Q: The target is a dehydrogenase from Desulfurella: MQTFDITKIINQNAQELENTMKTVFEALLSMTDEEKFNNLKNLIMEVAKNATDDQYVKLCKVNLKLASNLDKETLKAFLKLRMSVSSALPQELAQKDSMLLKQALDESDKSIKQKIEAAM

The starting binder is a nanobody, numbered sequentially along its chain: QVQLQESGGGLEQAGDSLRLSCAASGLTRSYYATGWFRQAPGKEREFVAYIKRAFGDTYYTNSVKGRFTISRDNAKNTVYLQMNSLKPEDTAVYYCARTLRRGDYTDESLYDYWGQGTQVTVSS

Structure prediction before any mutation:
Amino acid sequence: MQTFDITKIINQNAQELENTMKTVFEALLSMTDEEKFNNLKNLIMEVAKNATDDQYVKLCKVNLKLASNLDKETLKAFLKLRMSVSSALPQELAQKDSMLLKQALDESDKSIKQKIEAAM
Amino acid sequence: QVQLQESGGGLEQAGDSLRLSCAASGLTRSYYATGWFRQAPGKEREFVAYIKRAFGDTYYTNSVKGRFTISRDNAKNTVYLQMNSLKPEDTAVYYCARTLRRGDYTDESLYDYWGQGTQVTVSS
């Protein structure tokens, strides 16, 4: 598993963040299903620990944009994984994650939102 | 356990087009990229093109850039090489390969799984 510095990531500008998160997606999508779940859960927990709500939403918007560039089957599988990880978070964090994901989706470009919602 | 099978090779005239397919079967494993390589008679195998799995980023060797297009259909677990404006120097056995590792995707030593190859012959 590649090492990612979450503190540095959450403070990046939008272009730097998109480049970094593209690398994260490439690594994550190369893993087995069990590795994907565990690594994604750990990543989300670290982001929640270190990011403000604004930084969390910014990161989610970048991730939604990148996910929207996946092919349809990969996107559906990723969204299923992301929701299963969210459900496995401690209850209060799961509620916060759900709320901030919704905000990020609503603030995303219409084409991104439509593509994500169609794959759900 | 993964099997890669190339198809679509044949005899063409210079200036014609041909589409190669690389079908993967029995595959449930993750991978980073699929590449096309070719080996002309008496020469070492050389890189042609690759496509990354996650976002479909592509890269081509200079001699085919603008003429060849690598693409994929993930629902069919198949990668394609569209070869336009064929030249006699494109004559080779074409191999598809997959790597389970990040690295220099133009380097054949990175690739873990290989097909058996399909012959492309381009006459003048």
């Amino acid at each position: 598993m590649q090492t990612f510095d979450i503190t540095k990531i959450i403070n990046q500008n939008a272009q730097e963040l998109e480049n970094t998160m593209k690398t994260v997606f490439e690594a994550l999508l190369s893993m087995t299903d069990e590795e994907k779940f565990n690594n994604l859960k750990n990543l989300i927990m670290e982001v929640a620990k270190n990011a403000t709500d604004d930084q969390y939403v910014k990161l989610c918007k970048v991730n939604l944009k990148l996910a929207s560039n996946l092919d349809k089957e990969t996107l559906k599988a990723f969204l299923k994984l992301r929701m299963s990880v969210s459900s496995a978070l401690p209850q209060e964090l799961a509620q916060k994650d759900s709320m901030l994901l919704k905000q990020a989706l609503d603030e995303s470009d219409k084409s991104i939102k439509q593509k994500i919602e169609a794959a759900m | 356990q993964v099997q890669l099978q190339e198809s679509g090779g044949g005899l063409e005239q210079a200036g014609d087009s041909l589409r190669l397919s690389c079908a993967a079967s029995g595959l449930t494993r993750s991978y980073y990229a699929t590449g096309w390589f070719r080996q002309a008679p008496g020469k070492e195998r050389e890189f042609v093109a690759y496509i990354k799995r996650a976002f479909g980023d592509t890269y081509y060797t200079n001699s085919v850039k603008g003429r060849f297009t690598i693409s994929r259909d993930n629902a069919k677990n198949t990668v394609y090489l569209q070869m336009n404006s064929l030249k006699p120097e494109d004559t080779a056995v074409y191999y598809c390969a997959r790597t389970l590792r990040r690295g220099d995707y133009t380097d054949e030593s990175l690739y873990d799984y290989w097909g058996q190859g399909t012959q492309v012959t381009v006459s003048s």

A: All the structures and binding effects here are computed by a predictive model, not measured in a laboratory.

Q: What happens with tyrosine 31 to proline in the binder's CDR1 loop, together with leucine 100 to phenylalanine in CDR3?

A: Predicted affinity increases greatly, and this mutant becomes the template for further substitutions. The starting nanobody has no reliable placement on the target, whereas this one does. Yet Pro31 only grazes target Ser30, and Phe100 makes no lasting contact. Either might help by shaping its loop, but the contacts do not explain the gain.

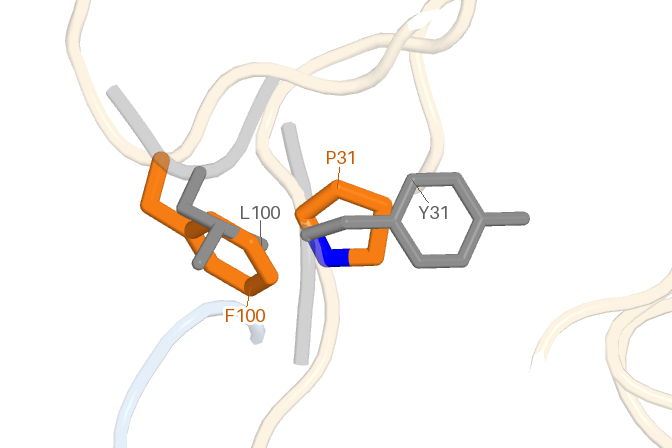
Tyrosine 31 to proline and leucine 100 to phenylalanine, with old side chains gray and new ones orange; target residues, blue in close-ups, are too distant to appear. In every panel, a dashed line is a polar contact in that particular model; the text follows the consensus of the predictions, so the two can differ.

Q: What about arginine 29 to glycine in CDR1, with phenylalanine 55 to methionine in CDR2?

A: The mutant is predicted to bind far more weakly. In the template, Arg29 rests against target Ser30 and Thr32, while Phe55 nestles among target Lys22, Phe25, Glu26, Leu66, Asn69 and Leu70. Glycine removes one side chain and methionine replaces a flat ring with a flexible chain. No dependable pose remains, and either change could be responsible.

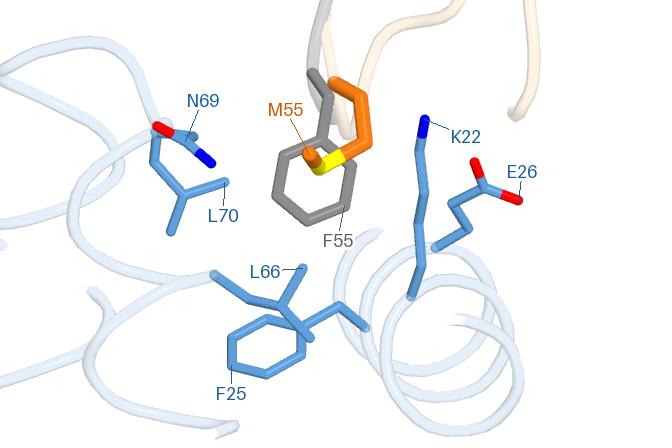
Phenylalanine 55 to methionine, overlaid on the template's pose near target Phe25, Leu66 and Leu70.

Q: And phenylalanine 55 to valine on its own?

A: That gives a large predicted loss, so the template keeps Phe55. This substitution alone is enough to leave the binding position uncertain. Valine is hydrophobic too, but it is short and branched, and probably cannot fill the space beside target Phe25, Leu66 and Leu70.

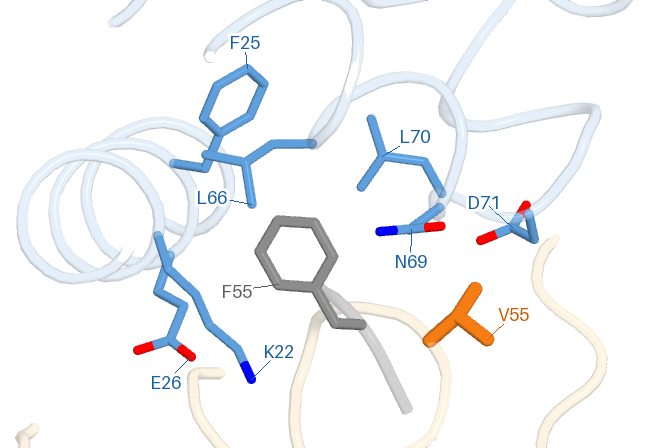
Phenylalanine 55 to valine, overlaid on the template's pose near target Phe25, Leu66 and Leu70.

Q: How does tyrosine 32 to arginine in CDR1 fare, paired with arginine 102 to proline in CDR3?

A: The predicted effect is positive, and both substitutions enter the template. Arg32 lies against target Glu26, Ala27 and Ser30, as tyrosine does, and adds a hydrogen bond to that serine. Pro102 gives up the arginine's faint contact with target Thr23. The new bond may help, but so might a stiffer CDR3.

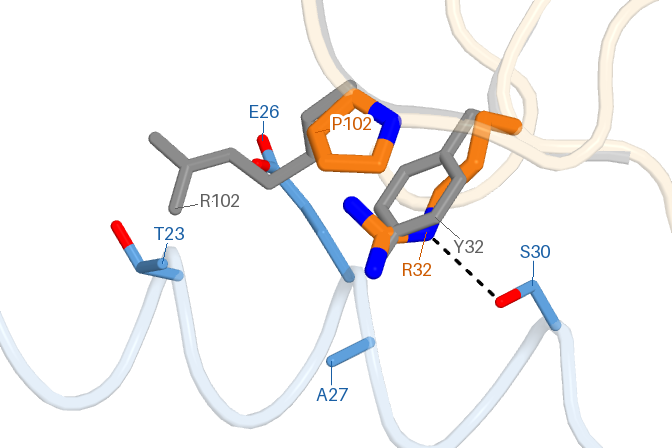
Tyrosine 32 to arginine and arginine 102 to proline, with target Thr23, Glu26, Ala27 and Ser30.

Q: What comes of arginine 32 to proline with phenylalanine 55 to tyrosine?

A: Predicted affinity decreases sharply, and the pair is dropped. The model finds no convincing pose. Proline cannot supply Arg32's hydrogen bond to target Ser30 and may distort CDR1, while tyrosine brings a hydroxyl to a largely hydrophobic site. Their effects cannot be separated.

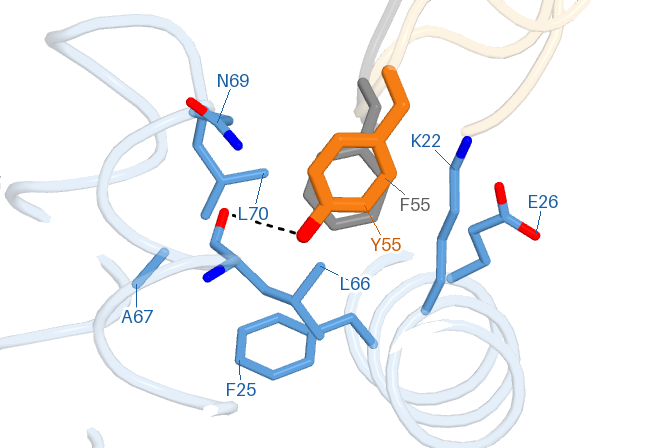
Phenylalanine 55 to tyrosine, with target Lys22, Phe25, Leu66 and Leu70.

Q: Suppose the mutant carries arginine 32 to tyrosine, plus arginine 53 to serine in CDR2?

A: Predicted affinity is essentially unchanged, and the template stands. Tyr32 covers the same three target residues without the hydrogen bond, and Ser53 loses the arginine's hydrogen bond to target Thr74. Meanwhile, a backbone hydrogen bond appears between binder Ser30 and target Ser30, perhaps compensating. Neither arginine seems indispensable here.

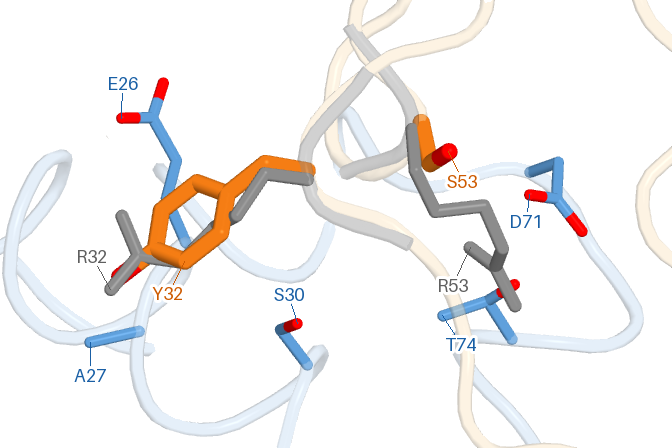
Arginine 32 to tyrosine and arginine 53 to serine, with target Glu26, Ser30, Asp71 and Thr74.

Q: What about arginine 29 to histidine, with aspartate 57 to histidine in CDR2?

A: This pair is expected to hurt badly and is not kept. In the template, Arg29 lies along target Ser30, Met31 and Thr32, and Asp57 forms a salt bridge with target Lys22, despite sitting near the like charge of target Glu26. Histidine has neither arginine's reach nor aspartate's negative charge, which may be why the mutant finds no settled position.

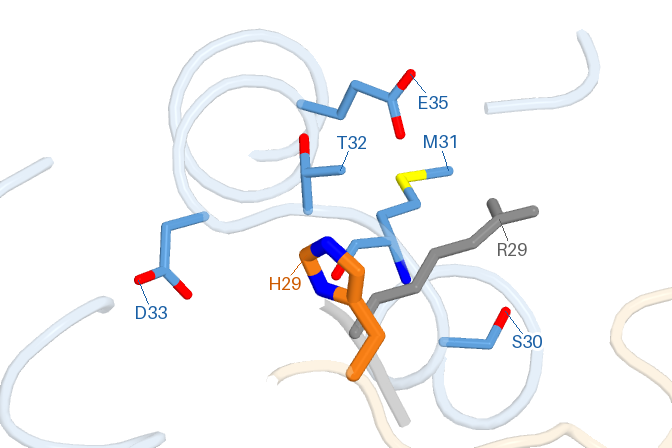
Arginine 29 to histidine, overlaid on the template's pose near target Ser30, Met31 and Thr32.

Q: And serine 30 to lysine in CDR1, combined with phenylalanine 55 to valine?

A: The predicted effect is strongly negative, so the template stays. Binder Ser30 only brushes target Leu29 and Ser30, and the mutant has no trustworthy pose in which to examine the lysine. Since Val55 alone already gives a large predicted loss, this shows little except that lysine does not rescue it.

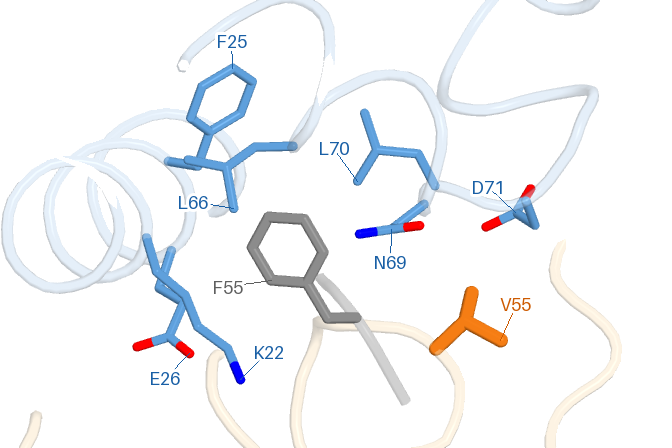
Phenylalanine 55 to valine, overlaid on the template's pose beside target Lys22, Phe25 and Leu70.

Q: How about serine 30 to asparagine, with alanine 54 to asparagine in CDR2?

A: Binding is predicted to be much weaker, and neither is adopted. The placement again becomes unreliable. Template Ala54 sits against target Glu26, right beside binder Phe55, so a larger polar group might crowd that region. Asn30 could also be at fault.

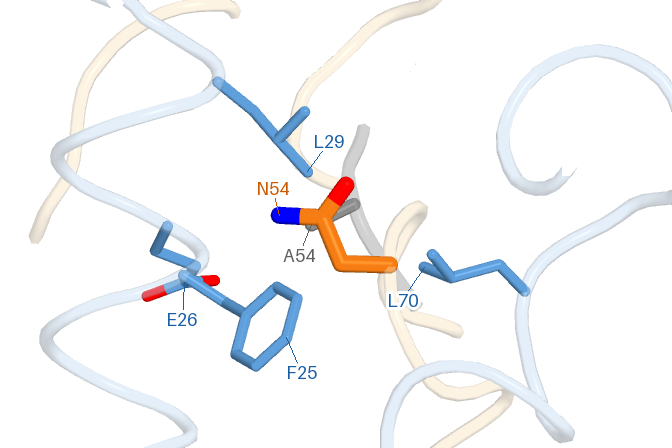
Alanine 54 to asparagine, with target Phe25, Glu26, Leu29 and Leu70.

Q: What do arginine 29 to lysine and phenylalanine 55 to proline do?

A: They bring a steep predicted loss, leaving the template as it is. No clear pose emerges. Lysine preserves the positive charge at 29, but proline removes the aromatic ring at 55 and constrains the backbone. Given the valine result, proline is the likelier cause, though lysine is not tested alone.

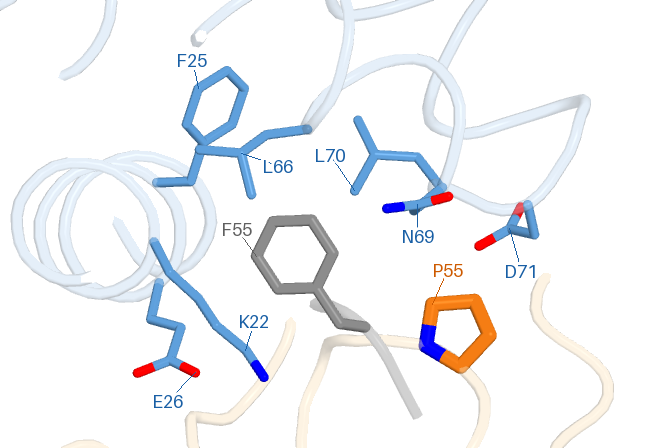
Phenylalanine 55 to proline, overlaid on the template's pose near target Phe25, Leu66 and Leu70.

Q: What if the substitutions are arginine 29 to phenylalanine and aspartate 57 to glutamate?

A: Predicted affinity decreases markedly, so both are discarded. Phe29 still meets target Met31 and Thr32 but loses target Ser30. Glu57 keeps both the salt bridge to target Lys22 and the unfavorable closeness to target Glu26. These modest contact changes do not readily explain so large a drop.

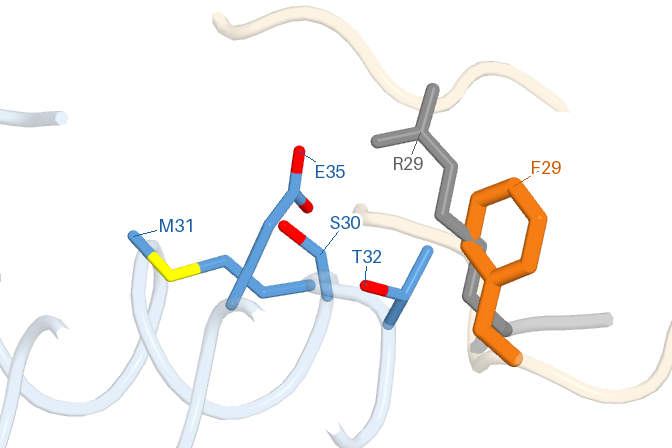
Arginine 29 to phenylalanine, with target Ser30, Met31, Thr32 and Glu35.

Q: And serine 30 to glycine with aspartate 57 to asparagine?

A: This mutant is predicted to bind more weakly and does not replace the template. Gly30 keeps the serine's light contacts. Neutral Asn57 escapes repulsion from target Glu26 but forfeits the salt bridge to target Lys22, and binder Arg53 loses its hydrogen bond to target Thr74. The bridge may be worth more than the repulsion costs, although glycine could also loosen CDR1.

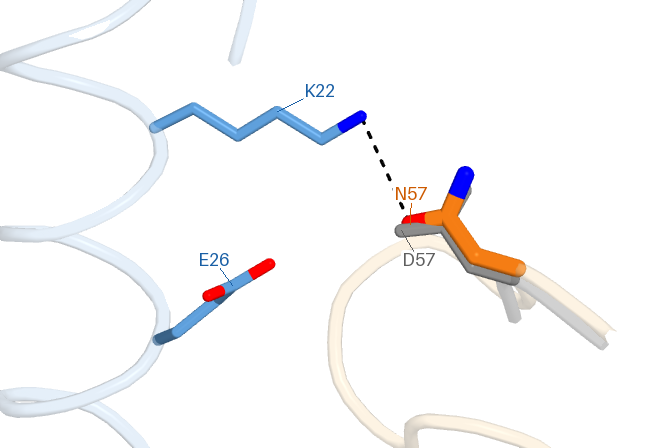
Aspartate 57 to asparagine, with target Lys22 and Glu26.

Q: What does threonine 106 to serine in CDR3 do?

A: The predicted effect is neutral, and the template retains threonine. Neither residue contacts the target consistently, so removing a methyl group probably leaves the interface undisturbed.

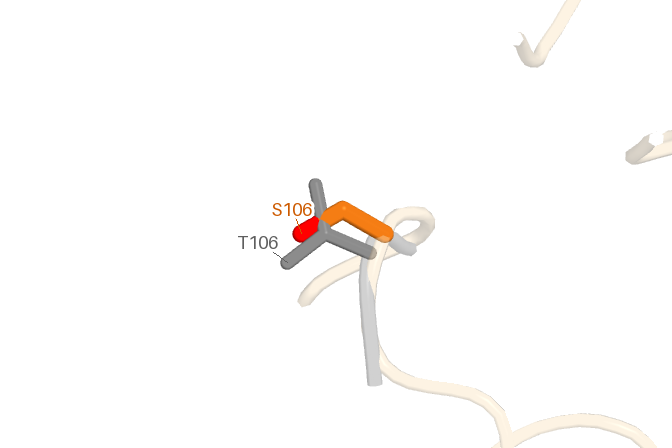
Threonine 106 to serine, with no target residue near enough to draw.

Q: What about serine 30 to tryptophan?

A: There is a predicted gain, and Trp30 joins the template. Where serine only skims target Leu29 and Ser30, tryptophan settles against target Leu29, Thr74 and Ala77. This is the only substitution, so the gain belongs to it, probably because the broad ring covers nonpolar surface that serine cannot reach.

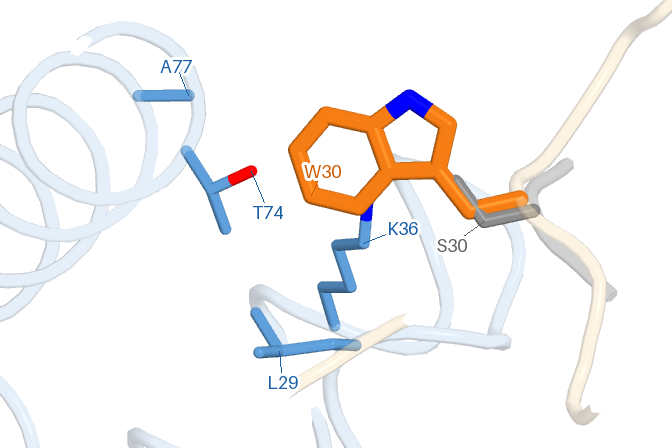
Serine 30 to tryptophan, with target Leu29, Lys36, Thr74 and Ala77.

Q: And tryptophan 30 to serine, together with arginine 32 to phenylalanine?

A: The pair is expected to hurt considerably, and the template is kept. Binder Ser30 makes a backbone hydrogen bond to target Ser30 but gives up the tryptophan's packing. Phe32 still touches target Glu26, Ala27 and Ser30, without arginine's hydrogen bond. The drop exceeds the gain from tryptophan, suggesting that Phe32 contributes too.

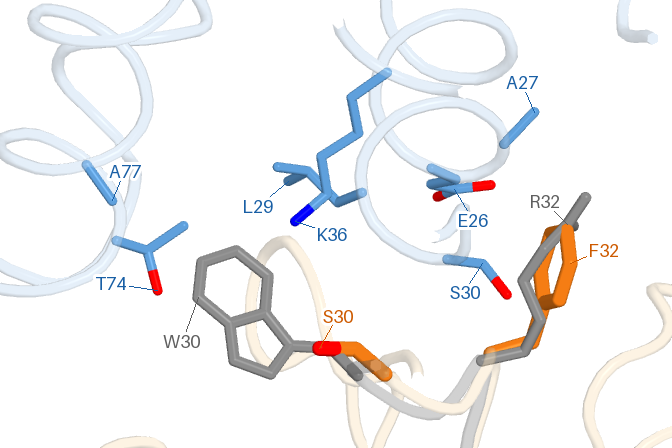
Tryptophan 30 to serine and arginine 32 to phenylalanine, with target Glu26, Leu29, Ser30, Thr74 and Ala77.

Q: Which design comes out best overall?

A: The template carrying Trp30, Pro31, Arg32, Phe100 and Pro102 has a confidently modelled interface and is predicted to bind far more tightly than the starting nanobody.

Its sequence is: QVQLQESGGGLEQAGDSLRLSCAASGLTRWPRATGWFRQAPGKEREFVAYIKRAFGDTYYTNSVKGRFTISRDNAKNTVYLQMNSLKPEDTAVYYCARTFRPGDYTDESLYDYWGQGTQVTVSS

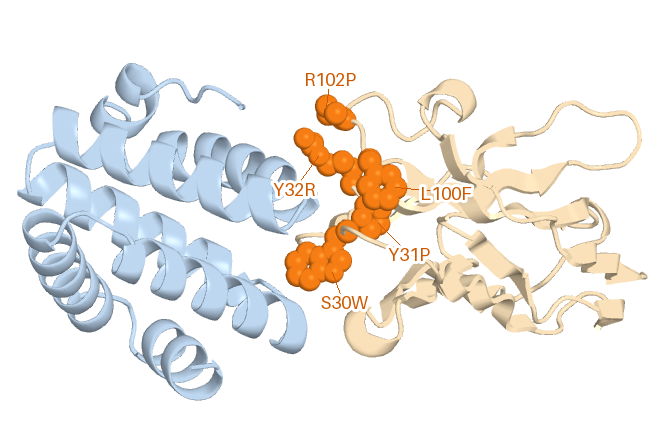
The whole final complex, with the target pale blue, the binder pale orange and side chains that differ from the start as orange spheres.

Q: What does this target want from a binder?

A: The predictions favor CDR1 and CDR2 gripping a mostly helical surface, with two aromatic anchors. Binder Phe55 sits against target Phe25, Leu66 and Leu70, and binder Trp30 against target Leu29, Thr74 and Ala77.

Polar contacts surround them. Binder Asp57 pairs with target Lys22, and binder Lys52 with target Glu26. Target Asp71 engages binder Arg53 and the framework residues Arg72 and Asn74, while binder Arg32 hydrogen-bonds to target Ser30. Lys52 and the framework contacts go untested, and tyrosine at 32 with serine at 53 is tolerated in an earlier template. Pro31, Phe100 and Pro102 are worth retaining, though their individual roles are unresolved.

Above all, the predictions argue against replacing Phe55, since every mutant that does so loses its pose. They also favor keeping long, flexible Arg29, small Ala54 and short, acidic Asp57, and avoiding proline or phenylalanine at 32, although that evidence comes only from paired substitutions.